A tryptophan in a loop of the target, a YdhG-like domain-containing protein from Hyphomicrobiales, stands out in a binding site otherwise rich in arginine and lysine. The binder is a nanobody (VHH), and both chains are numbered sequentially, not by an antibody scheme.

Target sequence: MSRFDRDLDDLLARRPPGVATMSRALIATLRDIRPDLDATVRLGWGSVNFTHPRLGYLCCVYPGKEHAALVFADGRLLDHPRLVDDDKVKRVRWIPFAPGEAIPVDDIAILLAEAIALRS

Starting nanobody: EVQLVESGGGLVQPGRSLTLSCAASGFTIEMYAMGWYRQAPGKQRELVAAIHDEYAEYIDSVRGRFTISRDNAKNSIYLQMNSLRPEDTALYYCARLPAGSDEDLEDTDWGQGTQVTVSS

Predicted complex (target, then binder):
Amino acid sequence: MSRFDRDLDDLLARRPPGVATMSRALIATLRDIRPDLDATVRLGWGSVNFTHPRLGYLCCVYPGKEHAALVFADGRLLDHPRLVDDDKVKRVRWIPFAPGEAIPVDDIAILLAEAIALRS
Amino acid sequence: EVQLVESGGGLVQPGRSLTLSCAASGFTIEMYAMGWYRQAPGKQRELVAAIHDEYAEYIDSVRGRFTISRDNAKNSIYLQMNSLRPEDTALYYCARLPAGSDEDLEDTDWGQGTQVTVSS
Repeated sequence: MSRFDRDLDDLLARRPPGVATMSRALIATLRDIRPDLDATVRLGWGSVNFTHPRLGYLCCVYPGKEHAALVFADGRLLDHPRLVDDDKVKRVRWIPFAPGEAIPVDDIAILLAEAIALRS
Repeated sequence: EVQLVESGGGLVQPGRSLTLSCAASGFTIEMYAMGWYRQAPGKQRELVAAIHDEYAEYIDSVRGRFTISRDNAKNSIYLQMNSLRPEDTALYYCARLPAGSDEDLEDTDWGQGTQVTVSS
């Protein structure tokens, strides 16, 4: 078992099974769309971070109590109807995914391409 | 209103110890990644330690000397700093960390800081 797999199991062990399953599905989707991104479990931050080898940290999967969030570092510069914030964040935006929700793979691919273009 | 109040800083000789405390109000720390950052004069603010659930992460220069901890009942986090060195001299900030980002200082909630000075 890889270090990533062990750390991912630790991250997800304290989340509801539906959130854990959704988080794994989002991670798999991001890896399929952009296999060149480095995925790292950040246990002290509670997330799985996706880092471009040249451009740096782009996005993460954040397993919450009720949903898994796909969080974009430059989210305020992205435009998608599902991107949300709270009243306090300035830069980040995220898409919340409930357990069992369909993952819009094409939309995520477009958002990732736009996030990369912003830093290029 | 999110408030973070640091205390415990001071002037100490090299090799000595300090404990920093951070009392949080306006939110429940149990639900968030929390951390300590520091800023030396003329330098960028840098992560020192982060804690989420039961897991902590540290930068290499403090690993083995500093320990981050949390007390959910007191809504507080702590930083035990042992074997202090002159290079640890900085303004230390308590932080509520945004999901997934150790580089997103814009979306981090900060305290006012407590000064730690290590000199002979």

At the outset, the target's Trp45 is surrounded by binder residues Ala33, Leu47, Ala50, His52, Leu97 and Asp102. Acidic residues of CDR2 pair with target Arg14, Arg15 and Arg42, while CDR3 reaches the target loop from Lys88 to Val92. Each round mutates the current lead, initially this design. All structures and outcomes are computed predictions, and none has been confirmed by experiment.

## Round 1: G100K

Gly100 in CDR3 hydrogen-bonds through its backbone to target Asn49 and Tyr57. With lysine here, the nanobody is less likely to bind, by the model. Lys100 lies against target Tyr62, Val71 and Trp94, but the Asn49 bond is gone and CDR1 loses contact with target Trp45 and Lys65. Making room for a side chain probably shifts the binder.

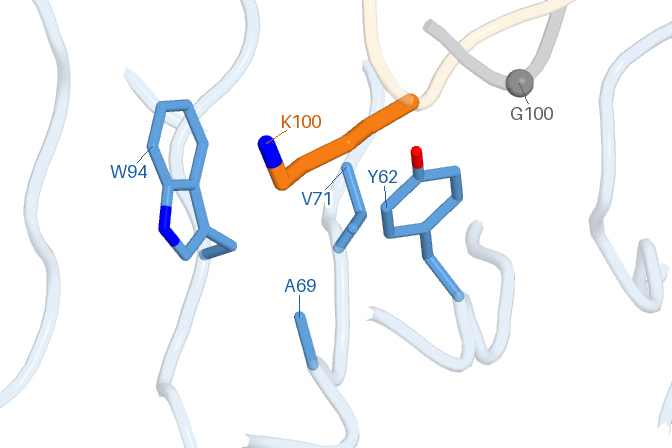
G100K, with the old residue in gray, the new one in orange, and target Tyr62, Val71 and Trp94 in blue. The close-ups each come from a single predicted structure, whose polar contacts are dashed; only those that persist from model to model count as bonds in the text.

## Round 2: A33I+Y55K+E103W

Ala33 in CDR1 touches target Trp45, Tyr55 in CDR2 rests on target Asp10 and Leu43, and Glu103 in CDR3 grazes target Tyr57 and Arg91. The model finds this variant far less likely to bind. It cannot be placed reliably on the target, so neither the cause nor the responsible mutation can be identified.

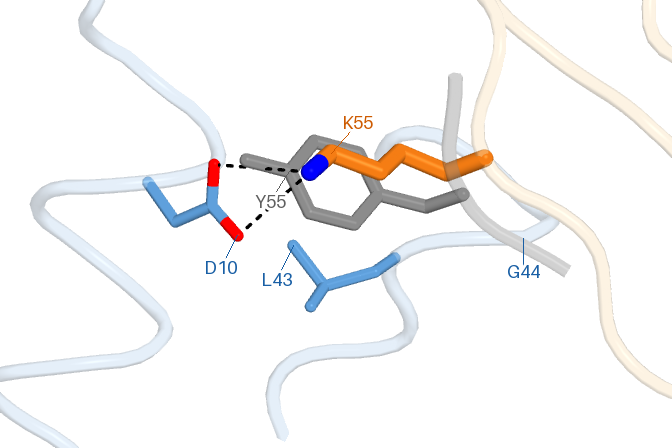
Y55K with target Asp10, Leu43 and Gly44.

## Round 3: A50T+A99D+D107T

Ala50 in CDR2 meets target Trp45. In CDR3, Ala99 meets target Tyr62, and Asp107 hydrogen-bonds to the target backbone at Lys90, Arg91 and Val92. Binding becomes less likely in the prediction. No dependable arrangement of the complex emerges, leaving the separate effects of these mutations unknown.

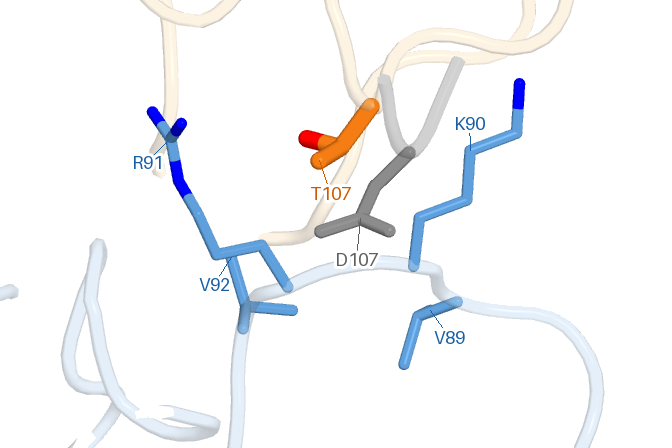
D107T with target Val89, Lys90, Arg91 and Val92.

## Round 4: S101N

Ser101 in CDR3 sits against target Tyr57. By the model, the asparagine variant is about as likely to bind as the starting design, which remains the current lead. Asn101 keeps the Tyr57 contact, while binder Ala99 gains target Val71 and binder Asp53 leaves target Arg14. Either small polar residue appears to suit this setting.

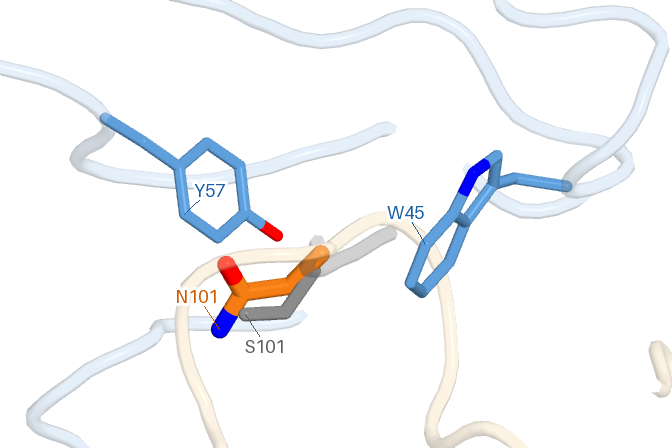
S101N with target Trp45 and Tyr57.

## Round 5: L97M

Leu97 in CDR3 forms part of the pocket around target Trp45. Methionine makes the design more likely to bind, by the model, and is carried forward. Met97 also contacts the tryptophan, and binder Pro98 and Glu106 now reach target Val89 and Lys90, respectively. Binder Arg96 no longer crowds the like charge of target Lys88, although Gly100 loses its bond to target Asn49. The more flexible side chain may let CDR3 settle differently.

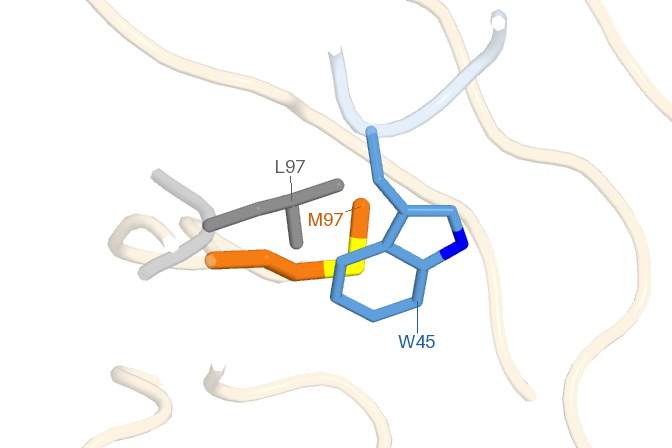
L97M with target Trp45.

## Round 6: S101N

In the current lead, which carries Met97, Ser101 only brushes target Trp45 and Tyr57. Asparagine here leaves the nanobody less likely to bind, according to the model. Asn101 rests on Tyr57 and binder Gly100 regains its bond to target Asn49, but binder Pro98 parts from target Val89. Asn101 and Met97 may favor different loop arrangements.

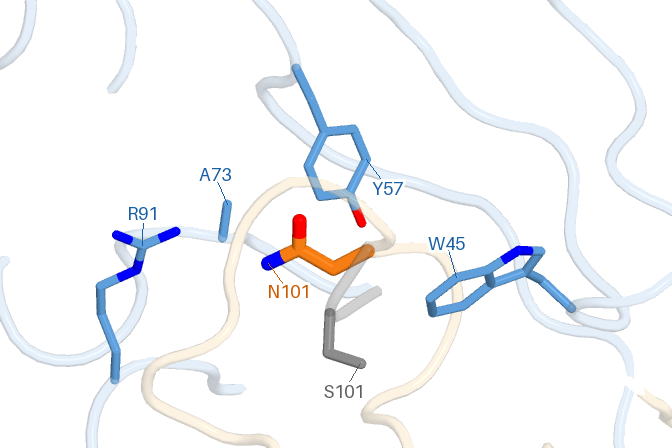
S101N with target Trp45, Tyr57, Ala73 and Arg91.

## Round 7: Y32H+D53Y+D104E

Tyr32 in CDR1 skims target Lys88, Asp53 in CDR2 forms a salt bridge with target Arg15, and Asp104 in CDR3 lightly touches target Ala73 and Arg91. The combination is predicted to be far less likely to bind. His32 has no stable partner, Tyr53 lies on target Arg14 and hydrogen-bonds to Arg15, and Glu104 pairs with Arg91. Losing the charge pair with Arg15 may contribute, but no mutation is isolated.

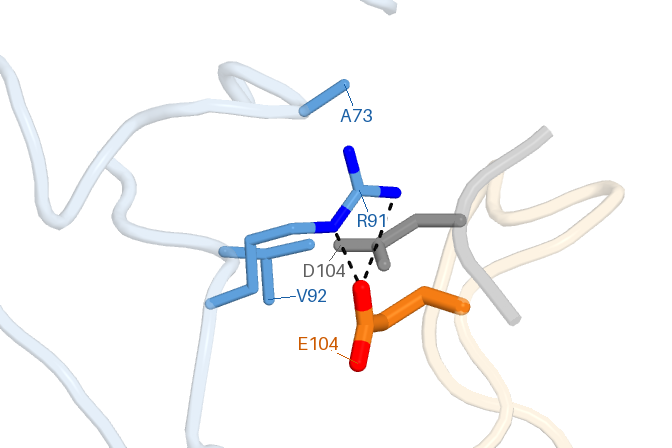
D104E with target Ala73, Arg91 and Val92.

## Round 8: E57D

Glu57 in CDR2 forms a salt bridge with target Arg42 and hydrogen-bonds to the target backbone at Leu43 and Gly44. Shortening it makes binding far less likely, by the model. Asp57 makes none of these interactions and touches target Trp45 instead. Because the charge is unchanged, the likely problem is reach.

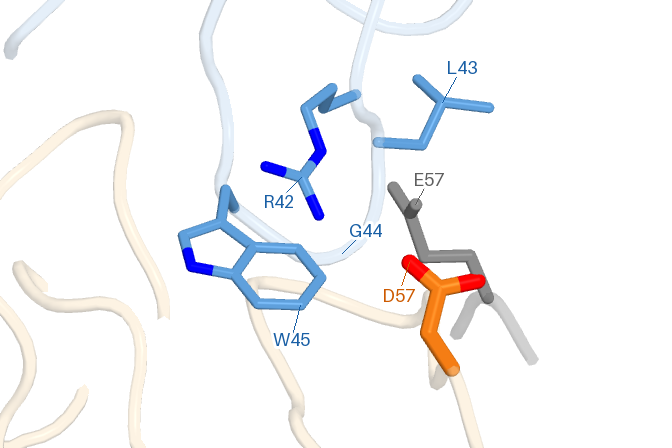
E57D with target Arg42, Leu43, Gly44 and Trp45.

## Round 9: R96Y

Arg96 in CDR3 makes only glancing contact with target Lys88. The model rates the tyrosine variant less likely to bind. Tyr96 hydrogen-bonds to the Lys88 backbone and binder Asp109 pairs with target Lys90, but binder Glu106 loses its salt bridge to target Arg76. The rearrangement of CDR3 seems to cost more than it returns.

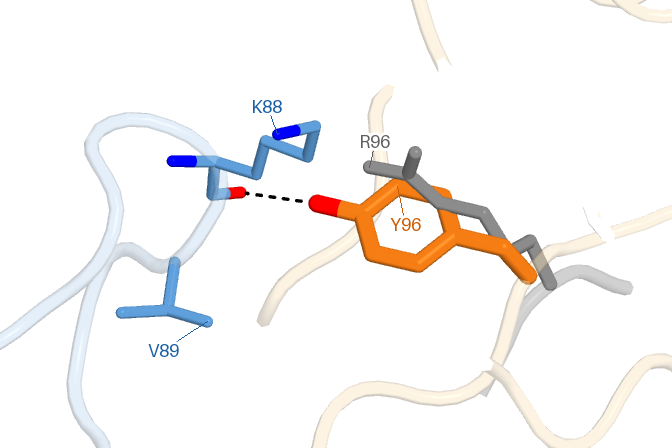
R96Y with target Lys88 and Val89.

## Round 10: M97L+S101N+D104N

Within CDR3, Met97 contacts target Trp45, Ser101 grazes target Trp45 and Tyr57, and Asp104 brushes target Ala73 and Arg91. This variant is more likely to bind, by the model, and becomes the current lead. Leu97 keeps the tryptophan contact, Asn101 rests on Tyr57, and Asn104 stays at the fringe of target Arg91 and Val92.

Only D104N separates this design from the round 4 variant, which was level with the start. It therefore appears to help, at least alongside Asn101, although its faint contacts do not explain why.

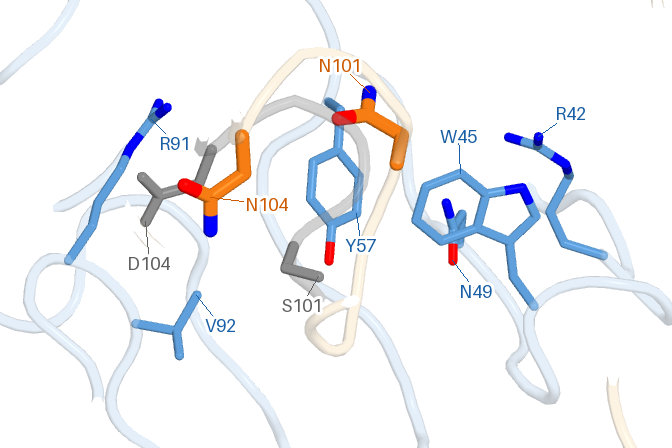
S101N and D104N with target Trp45, Tyr57, Arg91 and Val92.

## Round 11: H52L

His52 in CDR2 lies along target Gly44, Trp45 and Gly46, with a main-chain hydrogen bond to Gly44. With leucine, the modelled nanobody is far less likely to bind. Leu52 retains only packing against Gly44, and binder Glu57 loses its bond to the backbone of target Leu43. A flat ring probably fits this glycine-flanked stretch better than a branched side chain does.

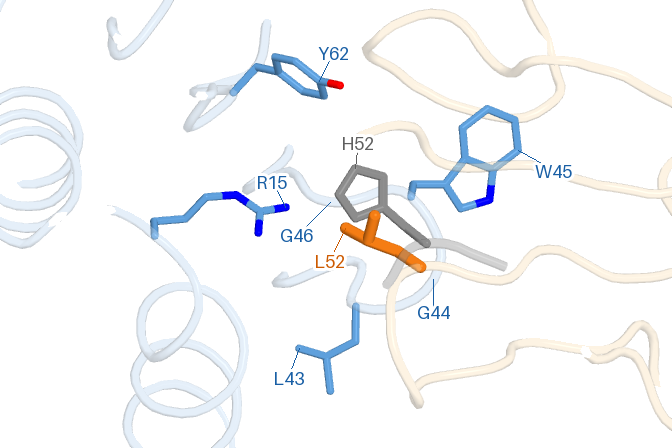
H52L with target Gly44, Trp45 and Gly46.

## Round 12: R96T+N104F+D107I

In CDR3, Arg96 sits near the like charge of target Lys88, Asn104 skims target Arg91 and Val92, and Asp107 holds the target backbone from Lys90 to Val92. Together the mutations make binding far less likely in the model. Thr96 has no lasting contact, Phe104 lies on Arg91, and Ile107 touches Lys88 instead of that backbone. Isoleucine's inability to accept side-chain hydrogen bonds is a plausible cause, though the other mutations may contribute.

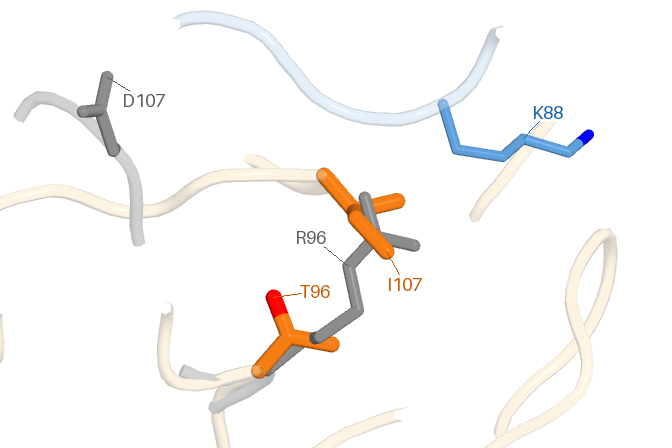
D107I and R96T with target Lys88.

## Round 13: D102S

Asp102 in CDR3 rests against target Trp45. By the model, the serine variant is far less likely to bind. Ser102 still touches the tryptophan, so the contacts do not account for the drop. Negative charge may matter here, since target Arg42 is close enough to have paired with Asp102 in the starting design.

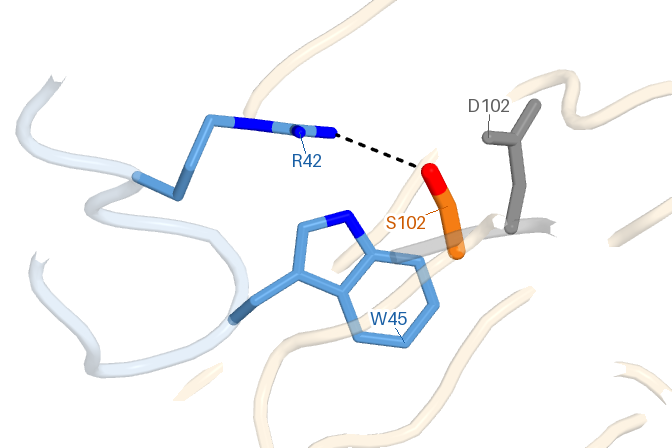
D102S with target Arg42 and Trp45.

## Round 14: G100V

In the current lead, the backbone of CDR3 residue Gly100 hydrogen-bonds to target Asn49. Valine is predicted to make binding far less likely. Val100 presses on target Tyr57 and Cys60, the Asn49 bond disappears, and binder His52 loses its main-chain bond to target Gly44. As with lysine, the added bulk seems to displace interactions well beyond its own position.

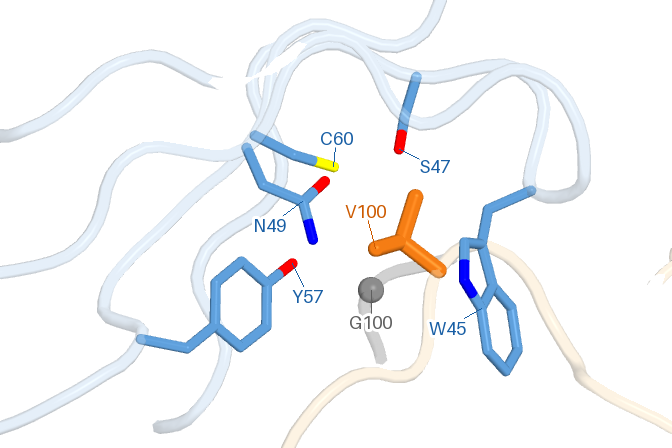
G100V with target Asn49, Tyr57 and Cys60.

## Round 15: D107R

Asp107 in CDR3 nestles against target Val89, Lys90 and Arg91, bonding to the backbone from Lys90 to Val92. The charge-reversed design is far less likely to bind, the model indicates. Arg107 forms a salt bridge with target Asp86 and touches target Lys88 and Val89, but the backbone bonds are lost. This loop probably offers amide NH groups that suit a carboxylate, a role arginine cannot fill.

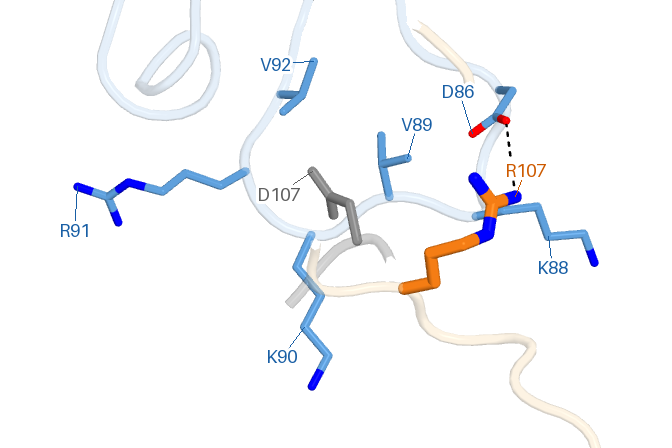
D107R with target Asp86 and the loop from Lys88 to Val92.

## Round 16: Y55K+N101R+E106G

Tyr55 in CDR2 covers target Asp10 and Leu43. In CDR3, Asn101 meets target Tyr57 and Glu106 pairs with target Arg76. The model judges the result far less likely to bind. Lys55 keeps only Leu43, Arg101 touches target Trp45 near the like charge of target Arg42, and Gly106 cannot form the salt bridge. Added positive charge plausibly suits this basic site poorly, but the individual effects are unresolved.

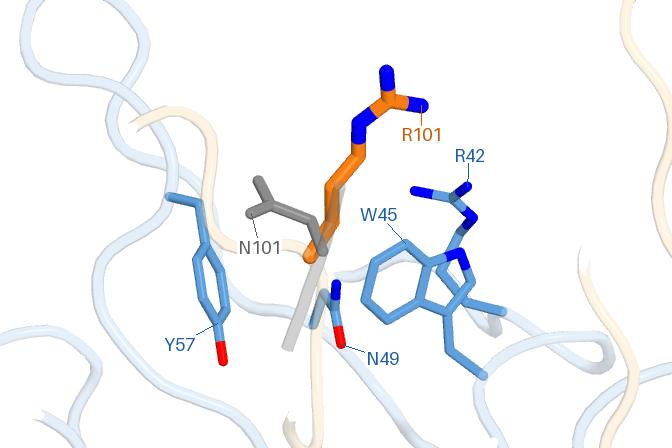
N101R with target Arg42, Trp45, Asn49 and Tyr57.

## Round 17: A33S+R96K+D107E

Ala33 in CDR1 borders target Trp45, while in CDR3 Arg96 is near target Lys88 and Asp107 bonds to the target backbone from Lys90 to Val92. These conservative mutations leave the design less likely to bind, by the model. Ser33 bonds to the backbone of target Gly44, and Lys96 finds no regular partner. Glu107 keeps the bonds to Lys90 and Arg91 but not Val92. The longer acid may fit less neatly, though it is not tested alone.

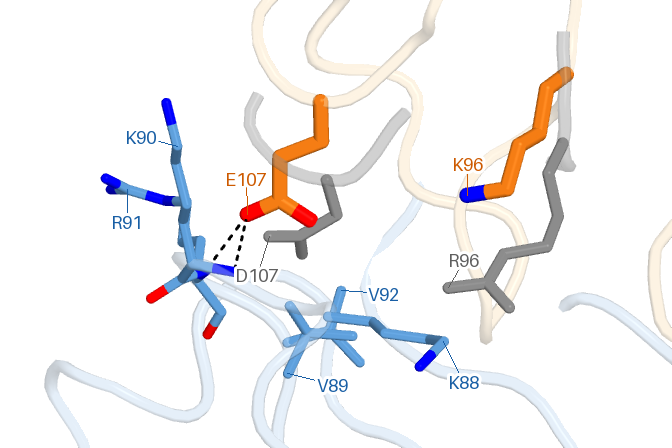
D107E and R96K with the target loop from Lys88 to Val92.

## Round 18: D102E

Asp102 in CDR3 touches target Trp45 and has no salt bridge in the current lead. With glutamate, the nanobody is far more likely to bind, by the model, and the mutation is kept. Glu102 pairs with target Arg42 while staying against Trp45, and binder Glu106 gains contact with target Lys90. The extra methylene probably brings the charge within reach of the arginine, consistent with the drop when serine removes that charge.

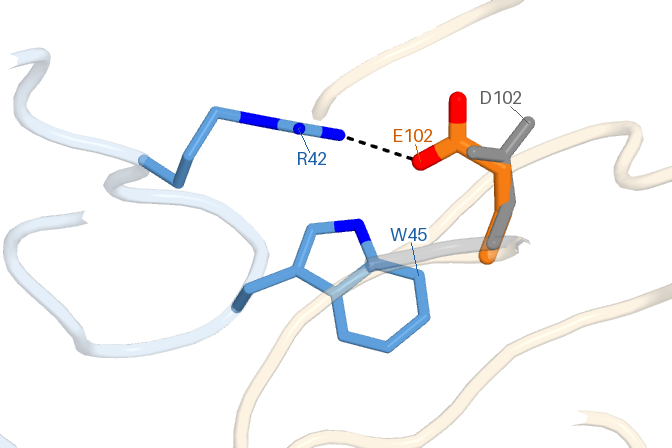
D102E with target Arg42 and Trp45.

## Round 19: N101S

Asn101, now next to Glu102 in CDR3, rests on target Tyr57. Restoring serine makes binding far less likely in the prediction. Ser101 touches the same tyrosine, so the contacts offer no explanation. Given rounds 4 and 6, the value of asparagine appears to depend on its neighbors, perhaps through the shape of the loop.

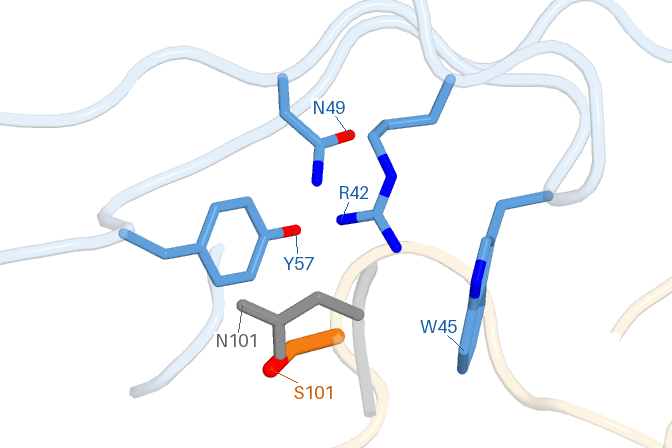
N101S with target Arg42, Trp45, Asn49 and Tyr57.

## The best design and what the target favors

The best design is that of round 18. It differs from the start by S101N+D102E+D104N and is far more likely to bind, by the model, with a confidently predicted interface.

Final nanobody: EVQLVESGGGLVQPGRSLTLSCAASGFTIEMYAMGWYRQAPGKQRELVAAIHDEYAEYIDSVRGRFTISRDNAKNSIYLQMNSLRPEDTALYYCARLPAGNEENLEDTDWGQGTQVTVSS

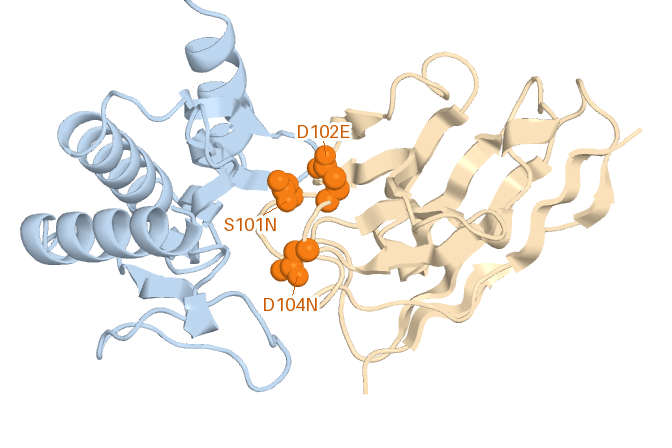
The whole complex, with the target in pale blue, the binder in pale orange and the S101N+D102E+D104N side chains as orange spheres.

The predictions favor a binder that encloses target Trp45 with small and aliphatic side chains, here Ala33, Leu47, Ala50 and Leu97, and lays the ring of His52 along the same loop. Methionine also suits position 97 when Ser101 is present. Around this core they favor acids of the appropriate length: glutamate at binder positions 57 and 102 to reach target Arg42, and aspartate at 107 to hold the target backbone from Lys90 to Val92. Binder Asp53, Glu54 and Glu106 pair with further target arginines, although none is tested alone.

Within CDR3, the favored combination is glycine at 100 with asparagine at 101 and 104, the preference at 101 depending on the surrounding sequence. The predictions disfavor bulk at 100, leucine at 52, a shorter acid at 57, and loss of the carboxylate at 102 or 107. They also suggest caution in adding positive charge opposite this basic surface.